Interviewer: A tryptophan on one of the target's strands lies against several binder side chains at once. The target is an SH3b domain-containing protein from an Alphaproteobacteria bacterium.

Its sequence is: MATDRFISMVISLAVLVQAEFPAQAEEKTTPGESGYPVPRYVSLARNTVNVRTGPDGKYPIIWVFKKAGLPVKVIAEYKDWRKIVDSEGAKGWIWGPLLSSKRTGLIVAEQQALLKGPDNNQPVAVIAEAGVIGRIRTCQYGWCELDVNGFKGWLKQITFWGTLDRETLD

The starting minibinder, 68 residues long, is: MDDPIYKVLGKLKKDDYLYWFVYDKEEKIVIVMRSDGSVFKAKDGKVENLNLPDEVIEMLKEKIKEYL

Backbone model:
Amino acid sequence: MATDRFISMVISLAVLVQAEFPAQAEEKTTPGESGYPVPRYVSLARNTVNVRTGPDGKYPIIWVFKKAGLPVKVIAEYKDWRKIVDSEGAKGWIWGPLLSSKRTGLIVAEQQALLKGPDNNQPVAVIAEAGVIGRIRTCQYGWCELDVNGFKGWLKQITFWGTLDRETLD
Amino acid sequence: MDDPIYKVLGKLKKDDYLYWFVYDKEEKIVIVMRSDGSVFKAKDGKVENLNLPDEVIEMLKEKIKEYL
Repeated sequence: MATDRFISMVISLAVLVQAEFPAQAEEKTTPGESGYPVPRYVSLARNTVNVRTGPDGKYPIIWVFKKAGLPVKVIAEYKDWRKIVDSEGAKGWIWGPLLSSKRTGLIVAEQQALLKGPDNNQPVAVIAEAGVIGRIRTCQYGWCELDVNGFKGWLKQITFWGTLDRETLD
Repeated sequence: MDDPIYKVLGKLKKDDYLYWFVYDKEEKIVIVMRSDGSVFKAKDGKVENLNLPDEVIEMLKEKIKEYL
């Protein structure tokens, strides 16, 4: 009967969807010229940070960041310069001393509920609007705790921008 | 904050930090920038009062002496 075969295929497809892959490895990194991992997330150390077309002060500025603490991803290094990508996919070069190893997360497209604990059944602690930056306190098991202006809460790591895939942060 | 105003005089890696020794062309002083975003400026040339490892202080003194 055609309906029985269709129902069997749907059940098999649902089972395949529920059959998770083994634990996925964190995003691969290798040491850069600085000895720090590449890629890695860092944050802006200043409220005015020039982004240039190349890894030297002679290269033209293509835009200027205006928010200290904004996370960016370092994707290459040359001497004291860092090639970065932002949450919108824009790329350019920043002078290394204008970056900070302090880890932050950005709420990107829509507001997020930060929960009192790292599971979906926990009550809301704070609502963070799009564009909000929080300090990352810890990440484990796909959840991170952010500190947003002194208000702490948990959200899934995949819902904000500022960490490598499945990155653990202590 | 970059190349037109600053000159890198040297670097040092210590205790998971990278330190840049930088001449500020506008203020005409040597400062230390640390990889966590911190900036250390000696007041009246008194580098010993900075809260930095001894190795970093010693190199800062060398860069001040060499650049002057």

How do they meet?

Designer: Every structure and outcome here is a prediction, with no measured affinity behind it. That tryptophan, target Trp95, touches binder Tyr6, Val8, Val22 and Met33. Binder Trp20 reaches target Asp80, Gly96 and Pro97, while binder Lys13, Asp16, Leu18 and Ser35 gather around target Tyr36.

Interviewer: With Lys13→Leu, Asp16→Tyr and Leu18→Phe, is the binder predicted to become less sticky?

Designer: Yes, far less. Lys13, on the binder's first strand, normally hydrogen-bonds to the backbone of target Ser34. Asp16 in the following loop and Leu18 on the second strand bond to target Tyr36 through their backbones. The variant has no reliable placement, and the three effects can't be separated. The starting design remains the current lead.

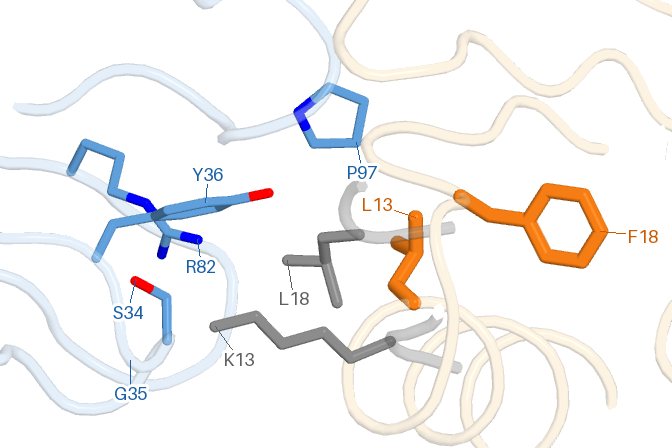
Lys13→Leu and Leu18→Phe overlaid on the earlier pose near target Ser34 and Tyr36, with old side chains gray, new ones orange and target residues blue. Dashes in these pictures mark polar contacts in a single prediction; the text follows the consensus of the predictions, so the two can differ.

Interviewer: Is Leu18→Ile alone modelled as a poorer binder than the current lead?

Designer: Yes, much poorer, so leucine stays. It rests against target Tyr36, whereas the isoleucine design finds no convincing pose. Both are equally large and greasy, but isoleucine branches nearer the backbone, which suggests shape matters here.

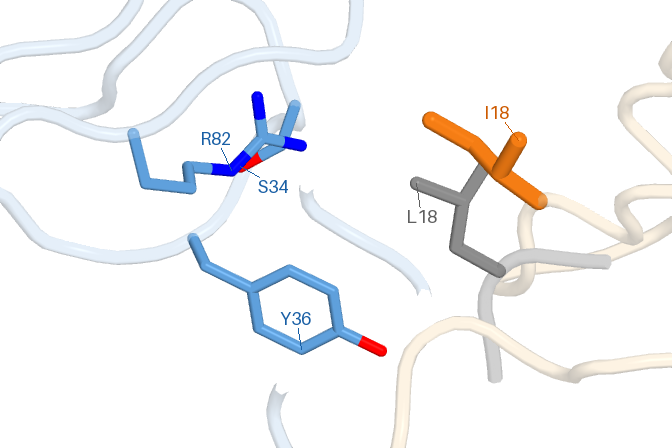
Leu18→Ile near target Ser34, Tyr36 and Arg82.

Interviewer: Is Pro4→Asp expected to increase affinity?

Designer: Yes, an increase is expected, and this becomes the current lead. Old and new residues in this binder loop only graze target Arg52, but neighbouring binder Asp3 gains a salt bridge to it. Removing the rigid proline may let the loop settle, and extra negative charge suits a nearby arginine.

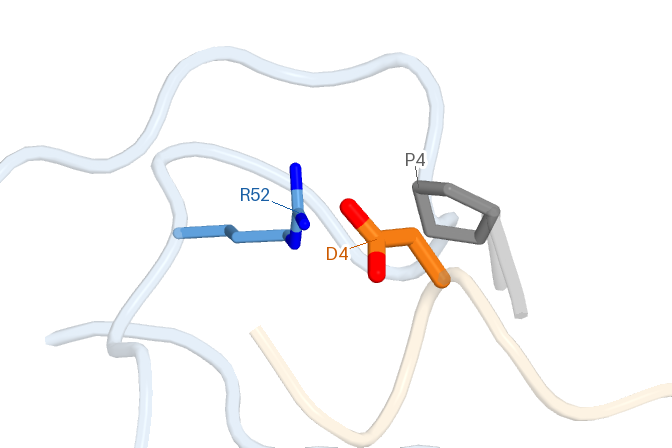
Pro4→Asp beside target Arg52.

Interviewer: If I introduce Met1→Tyr, Tyr6→Met and Val39→Glu, does predicted binding go down?

Designer: No, it goes up, and all three join the current lead. Binder residue 1 trades a backbone hydrogen bond to target Asn50 for ring contact with target Arg46. On the fourth strand, Glu39 forms a salt bridge to that arginine, which valine hardly reached. Met6 keeps the first strand touching target Trp95. Binder Asp3 also gains a hydrogen bond to Asn50, and Asp4 a salt bridge to target Arg52. Charge pairing plausibly helps, but no single mutation can take the credit.

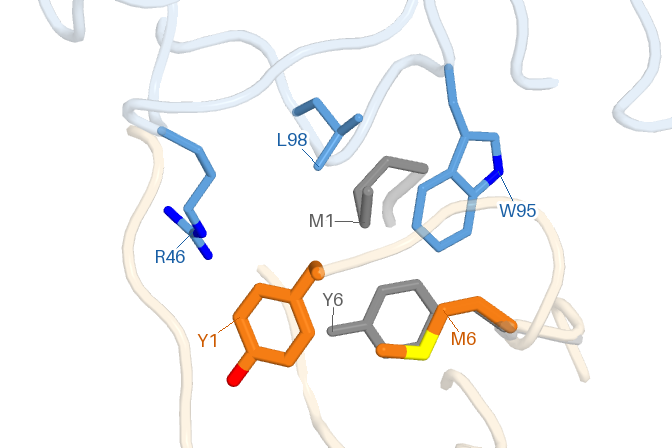
Met1→Tyr and Tyr6→Met near target Arg46, Trp95 and Leu98, with the old binder overlaid on the new pose.

Interviewer: Does Glu39→Asp make the modelled binder less sticky?

Designer: No, about equally sticky. The shorter acid still pairs with target Arg46, so either length seems to serve. The current lead keeps Glu39.

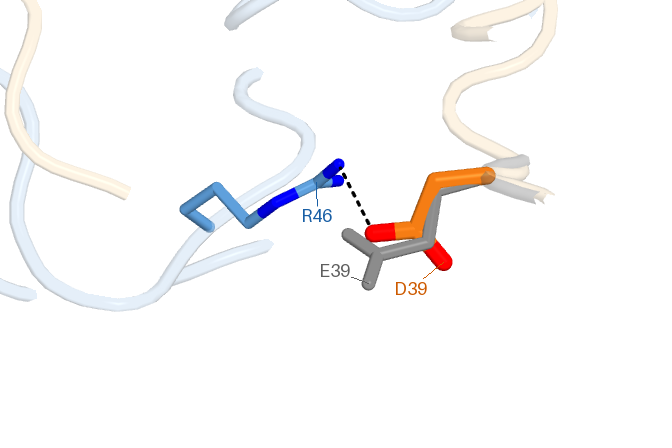
Glu39→Asp beside target Arg46.

Interviewer: Is Trp20→Met predicted to be a poorer binder?

Designer: Yes, far poorer, and we keep tryptophan. From the binder's second strand, it hydrogen-bonds to target Asp80 and covers target Gly96 and Pro97. Methionine has neither the ring NH nor the broad flat face, which may be why no dependable complex emerges.

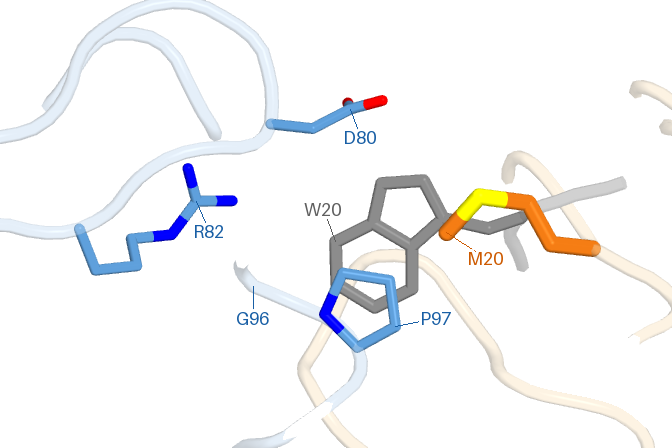
Trp20→Met near target Asp80, Gly96 and Pro97.

Interviewer: Would you expect Asp4→Glu to raise affinity?

Designer: No, I'd expect little change. The salt bridge to target Arg52 survives the longer side chain. Among other shifts, binder Asp2 gains contacts with target Arg46 and Leu98, while binder Gly37 loses its backbone bond to Arg46. The current lead is unchanged.

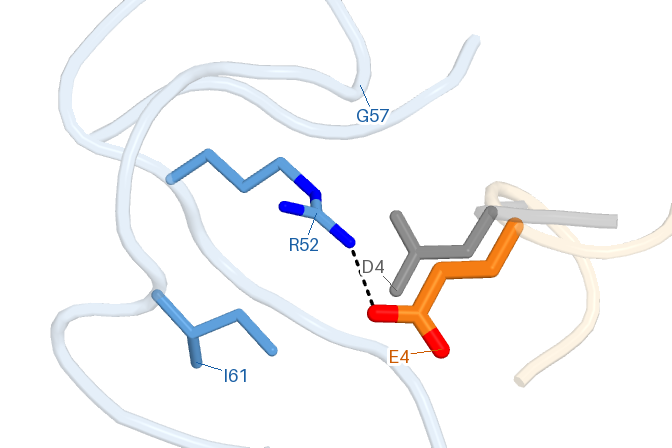
Asp4→Glu near target Arg52, Gly57 and Ile61.

Interviewer: And with Leu18→Tyr, Ser35→Lys and Glu39→Val, does computed binding go down?

Designer: Yes, it drops sharply, so none is kept. In the current lead, Leu18 and the loop residue Ser35 both touch target Tyr36, and Glu39 pairs with target Arg46. The variant can't be placed with confidence. Crowding at the tyrosine and loss of the acid are both possible causes.

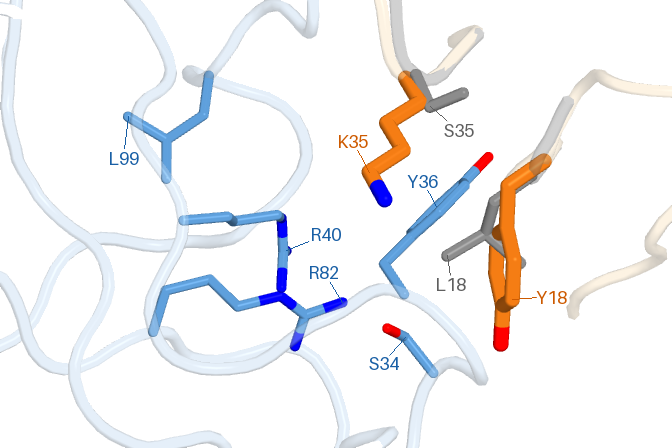
Ser35→Lys and Leu18→Tyr overlaid on the earlier pose near target Ser34, Tyr36 and Leu99.

Interviewer: Do Asp2→Glu, Ser35→Thr and Asp36→Asn leave the binder less sticky in the predictions?

Designer: Yes, much less, and the current lead stands. Binder Asp2 only brushes target Asn50, but Ser35 and Asp36 make backbone hydrogen bonds with target Ser101 and Ser100, respectively. These mutations look mild, yet no trustworthy pose remains. That binder loop may need precise geometry, though the cause isn't isolated.

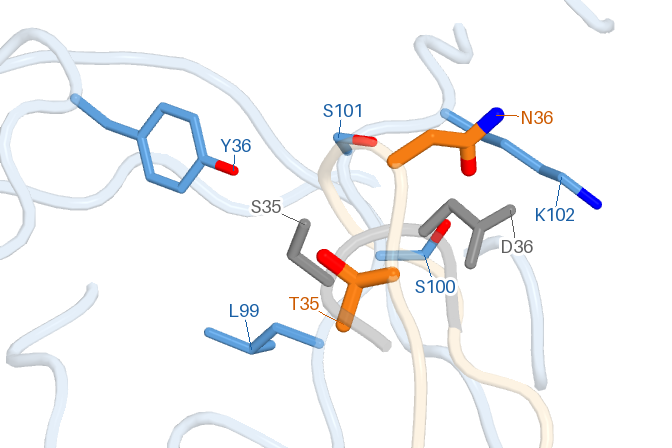
Asp36→Asn and Ser35→Thr overlaid on the earlier pose near target Tyr36, Ser100 and Ser101.

Interviewer: Does Tyr1→Trp give a poorer predicted binder?

Designer: Yes, a far poorer one, so Tyr1 stays. The larger ring at the binder's tip still lies against target Arg46 and also reaches target Leu98. The contacts don't explain the loss.

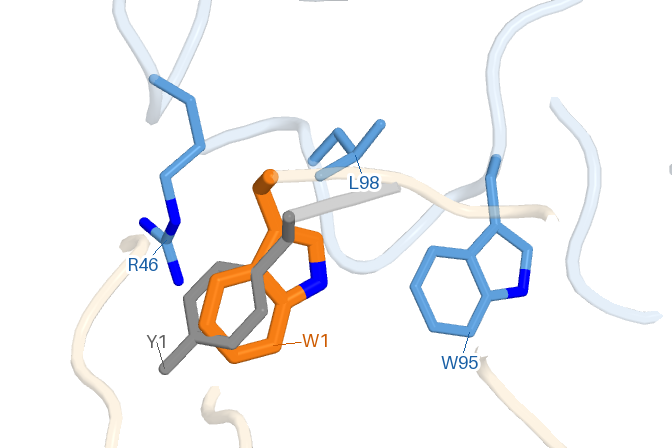
Tyr1→Trp near target Arg46, Trp95 and Leu98.

Interviewer: Should we expect higher affinity from Val8→Arg, Lys13→Trp and Gly37→Thr?

Designer: No, a large decrease is expected, and we leave them behind. On the binder's strands, Val8 nestles against target Asp80 and Trp95, Lys13 meets target Ser34 and Tyr36, and Gly37 bonds through its backbone to target Arg46. With all three enlarged, the pose is uncertain. Any of them might crowd the interface.

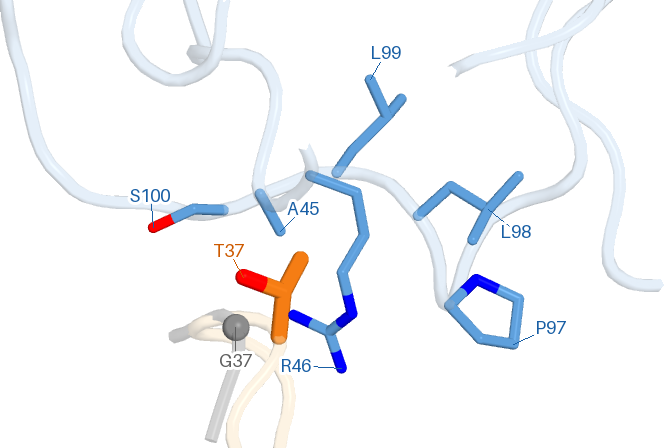
Gly37→Thr overlaid on the earlier pose near target Arg46, Pro97 and Leu98.

Interviewer: If I introduce Tyr1→Phe, Trp20→Phe and Val22→Thr, does modelled binding fall?

Designer: Yes, steeply, and the current lead is retained. The pose shifts, with binder Phe1 leaving target Arg46 for target Gly57, Trp81 and Trp95. Phe20 still touches target Asp80 and Pro97 but lacks the hydrogen bond, and Thr22 sets a polar group against Trp95. New contacts appear, while binder Asp4 loses target Arg52. As with methionine, the missing ring NH at position 20 may contribute.

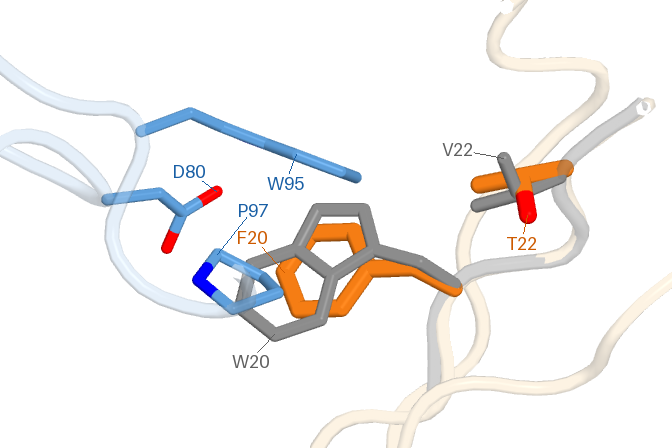
Trp20→Phe and Val22→Thr near target Asp80, Trp95 and Pro97, with the old binder overlaid on the new pose.

Interviewer: With Met6→Lys, Leu18→Arg and Glu39→Asp, is the binder predicted to lose stickiness?

Designer: Yes, a great deal, so this design is dropped. Lys6 still touches target Trp95 and Asp39 still pairs with target Arg46. Arg18 leaves target Tyr36 for target Ser34, bringing its positive charge near target Arg82. Binder Asp3 loses several contacts, some taken up by its neighbours. Since Asp39 alone made little difference, suspicion falls on the two new positive residues.

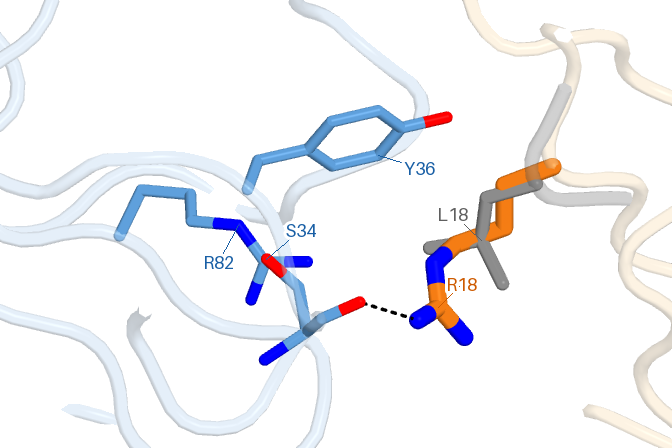
Leu18→Arg near target Ser34, Tyr36 and Arg82.

Interviewer: Is Ser35→Ala computed to bind more poorly than the current lead?

Designer: Yes, more poorly, so serine stays. Alanine still touches target Tyr36 and keeps the backbone bond with target Ser101, but the hydrogen bond to Tyr36 disappears. That points to a useful role for the serine hydroxyl.

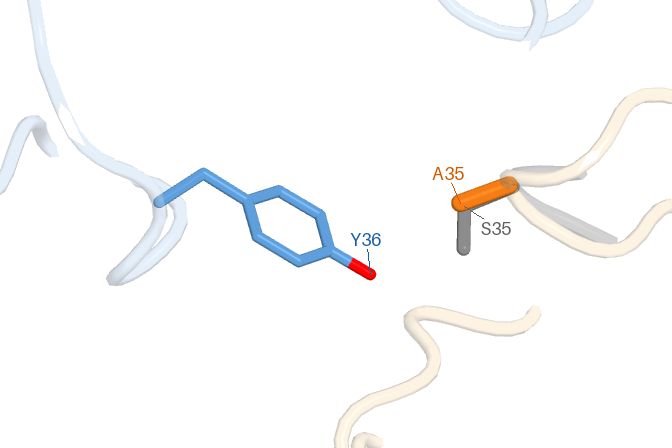
Ser35→Ala beside target Tyr36.

Interviewer: Is an affinity gain expected from Asp3→Phe?

Designer: No, a decrease is expected, and it isn't adopted. In the binder's opening loop, Asp3 bonds to target Asn50 and Arg52 while touching target Trp81 and Trp95. Phenylalanine keeps both tryptophans and adds target Gly57, but loses the polar bonds. Binder Asp4, Val8 and Met33 each lose a contact too, so its bulk may disturb the surrounding fit.

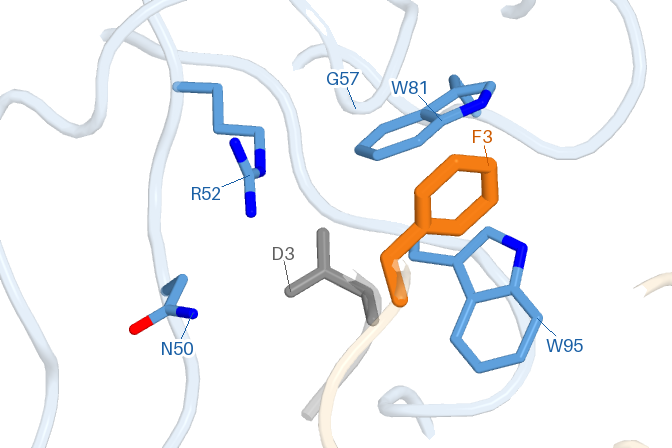
Asp3→Phe among target Asn50, Arg52, Gly57, Trp81 and Trp95.

Interviewer: With Tyr1→Met, Asp3→Glu and Met6→Glu, does predicted binding go down?

Designer: Yes, it drops, and the current lead holds. Binder residues 1 and 6 let go of target Arg46 and Trp95, respectively, and Glu3 merely skims target Asn50. Extra negative charge apparently can't replace a close fit here, though the three mutations aren't separable.

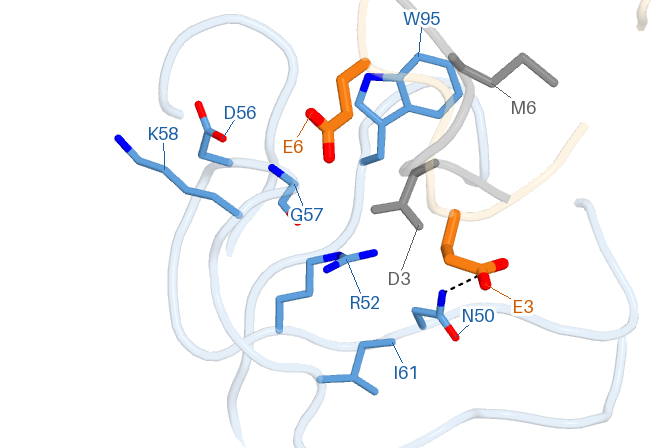
Asp3→Glu and Met6→Glu near target Asn50, Arg52 and Trp95.

Interviewer: Does Asp3→Val make the binder less sticky, as modelled?

Designer: No, about equally sticky, so the current lead keeps Asp3. Valine stays against target Trp81 and Trp95, while binder Asp2 takes over the bonds to target Asn50 and Arg52. Binder Val8 loses touch with target Asp80. Taken with phenylalanine and glutamate, this suggests position 3 suits a compact residue, provided a nearby acid supplies the polar bonds.

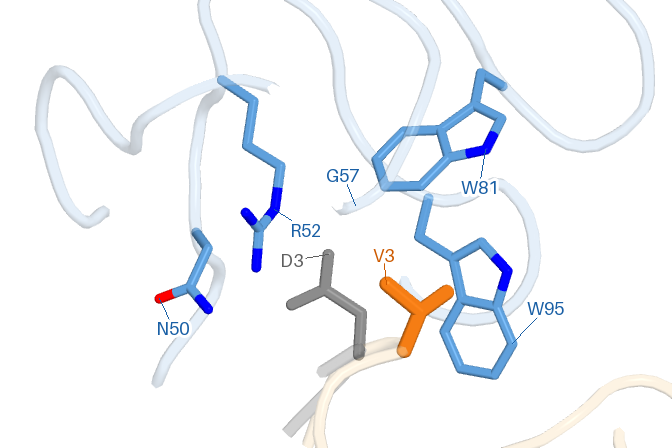
Asp3→Val among target Asn50, Arg52, Trp81 and Trp95.

Interviewer: Which design is best overall?

Designer: The one carrying Met1→Tyr, Pro4→Asp, Tyr6→Met and Val39→Glu. It has a confidently modelled interface and is predicted to bind far better than the start.

Its sequence is: YDDDIMKVLGKLKKDDYLYWFVYDKEEKIVIVMRSDGSEFKAKDGKVENLNLPDEVIEMLKEKIKEYL

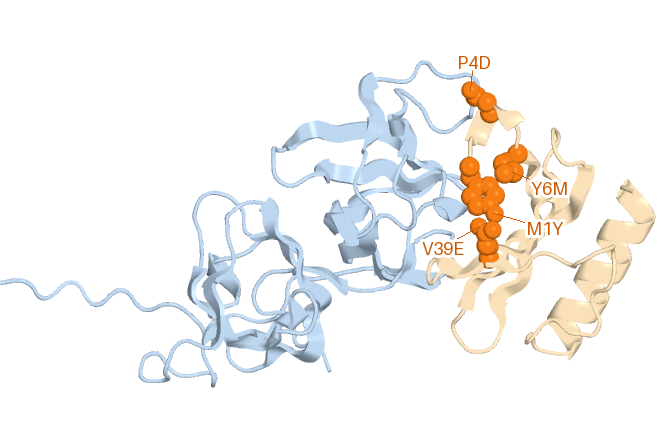
The final complex, with the target pale blue, the binder pale orange and side chains that differ from the start as orange spheres.

Interviewer: So what does this target want from a binder?

Designer: The predictions favor largely nonpolar cover for target Trp95, from binder Met6, Val8, Val22 and Met33, and a tryptophan at binder position 20 to bond with target Asp80 and cover Pro97. Around target Tyr36, they favor leucine at binder position 18 and serine at 35, with binder residues 35 to 37 preserving their backbone hydrogen bonds.

They also favor acids of either length at binder positions 4 and 39, facing target Arg52 and Arg46, along with a compact residue at 3 and tyrosine at 1. They argue against bulk at binder position 3, tryptophan at 1, and replacing Leu18, Trp20 or Ser35. Less certainly, since those mutations came in groups, they discourage charge at binder position 6 and larger side chains at 8, 13 and 37.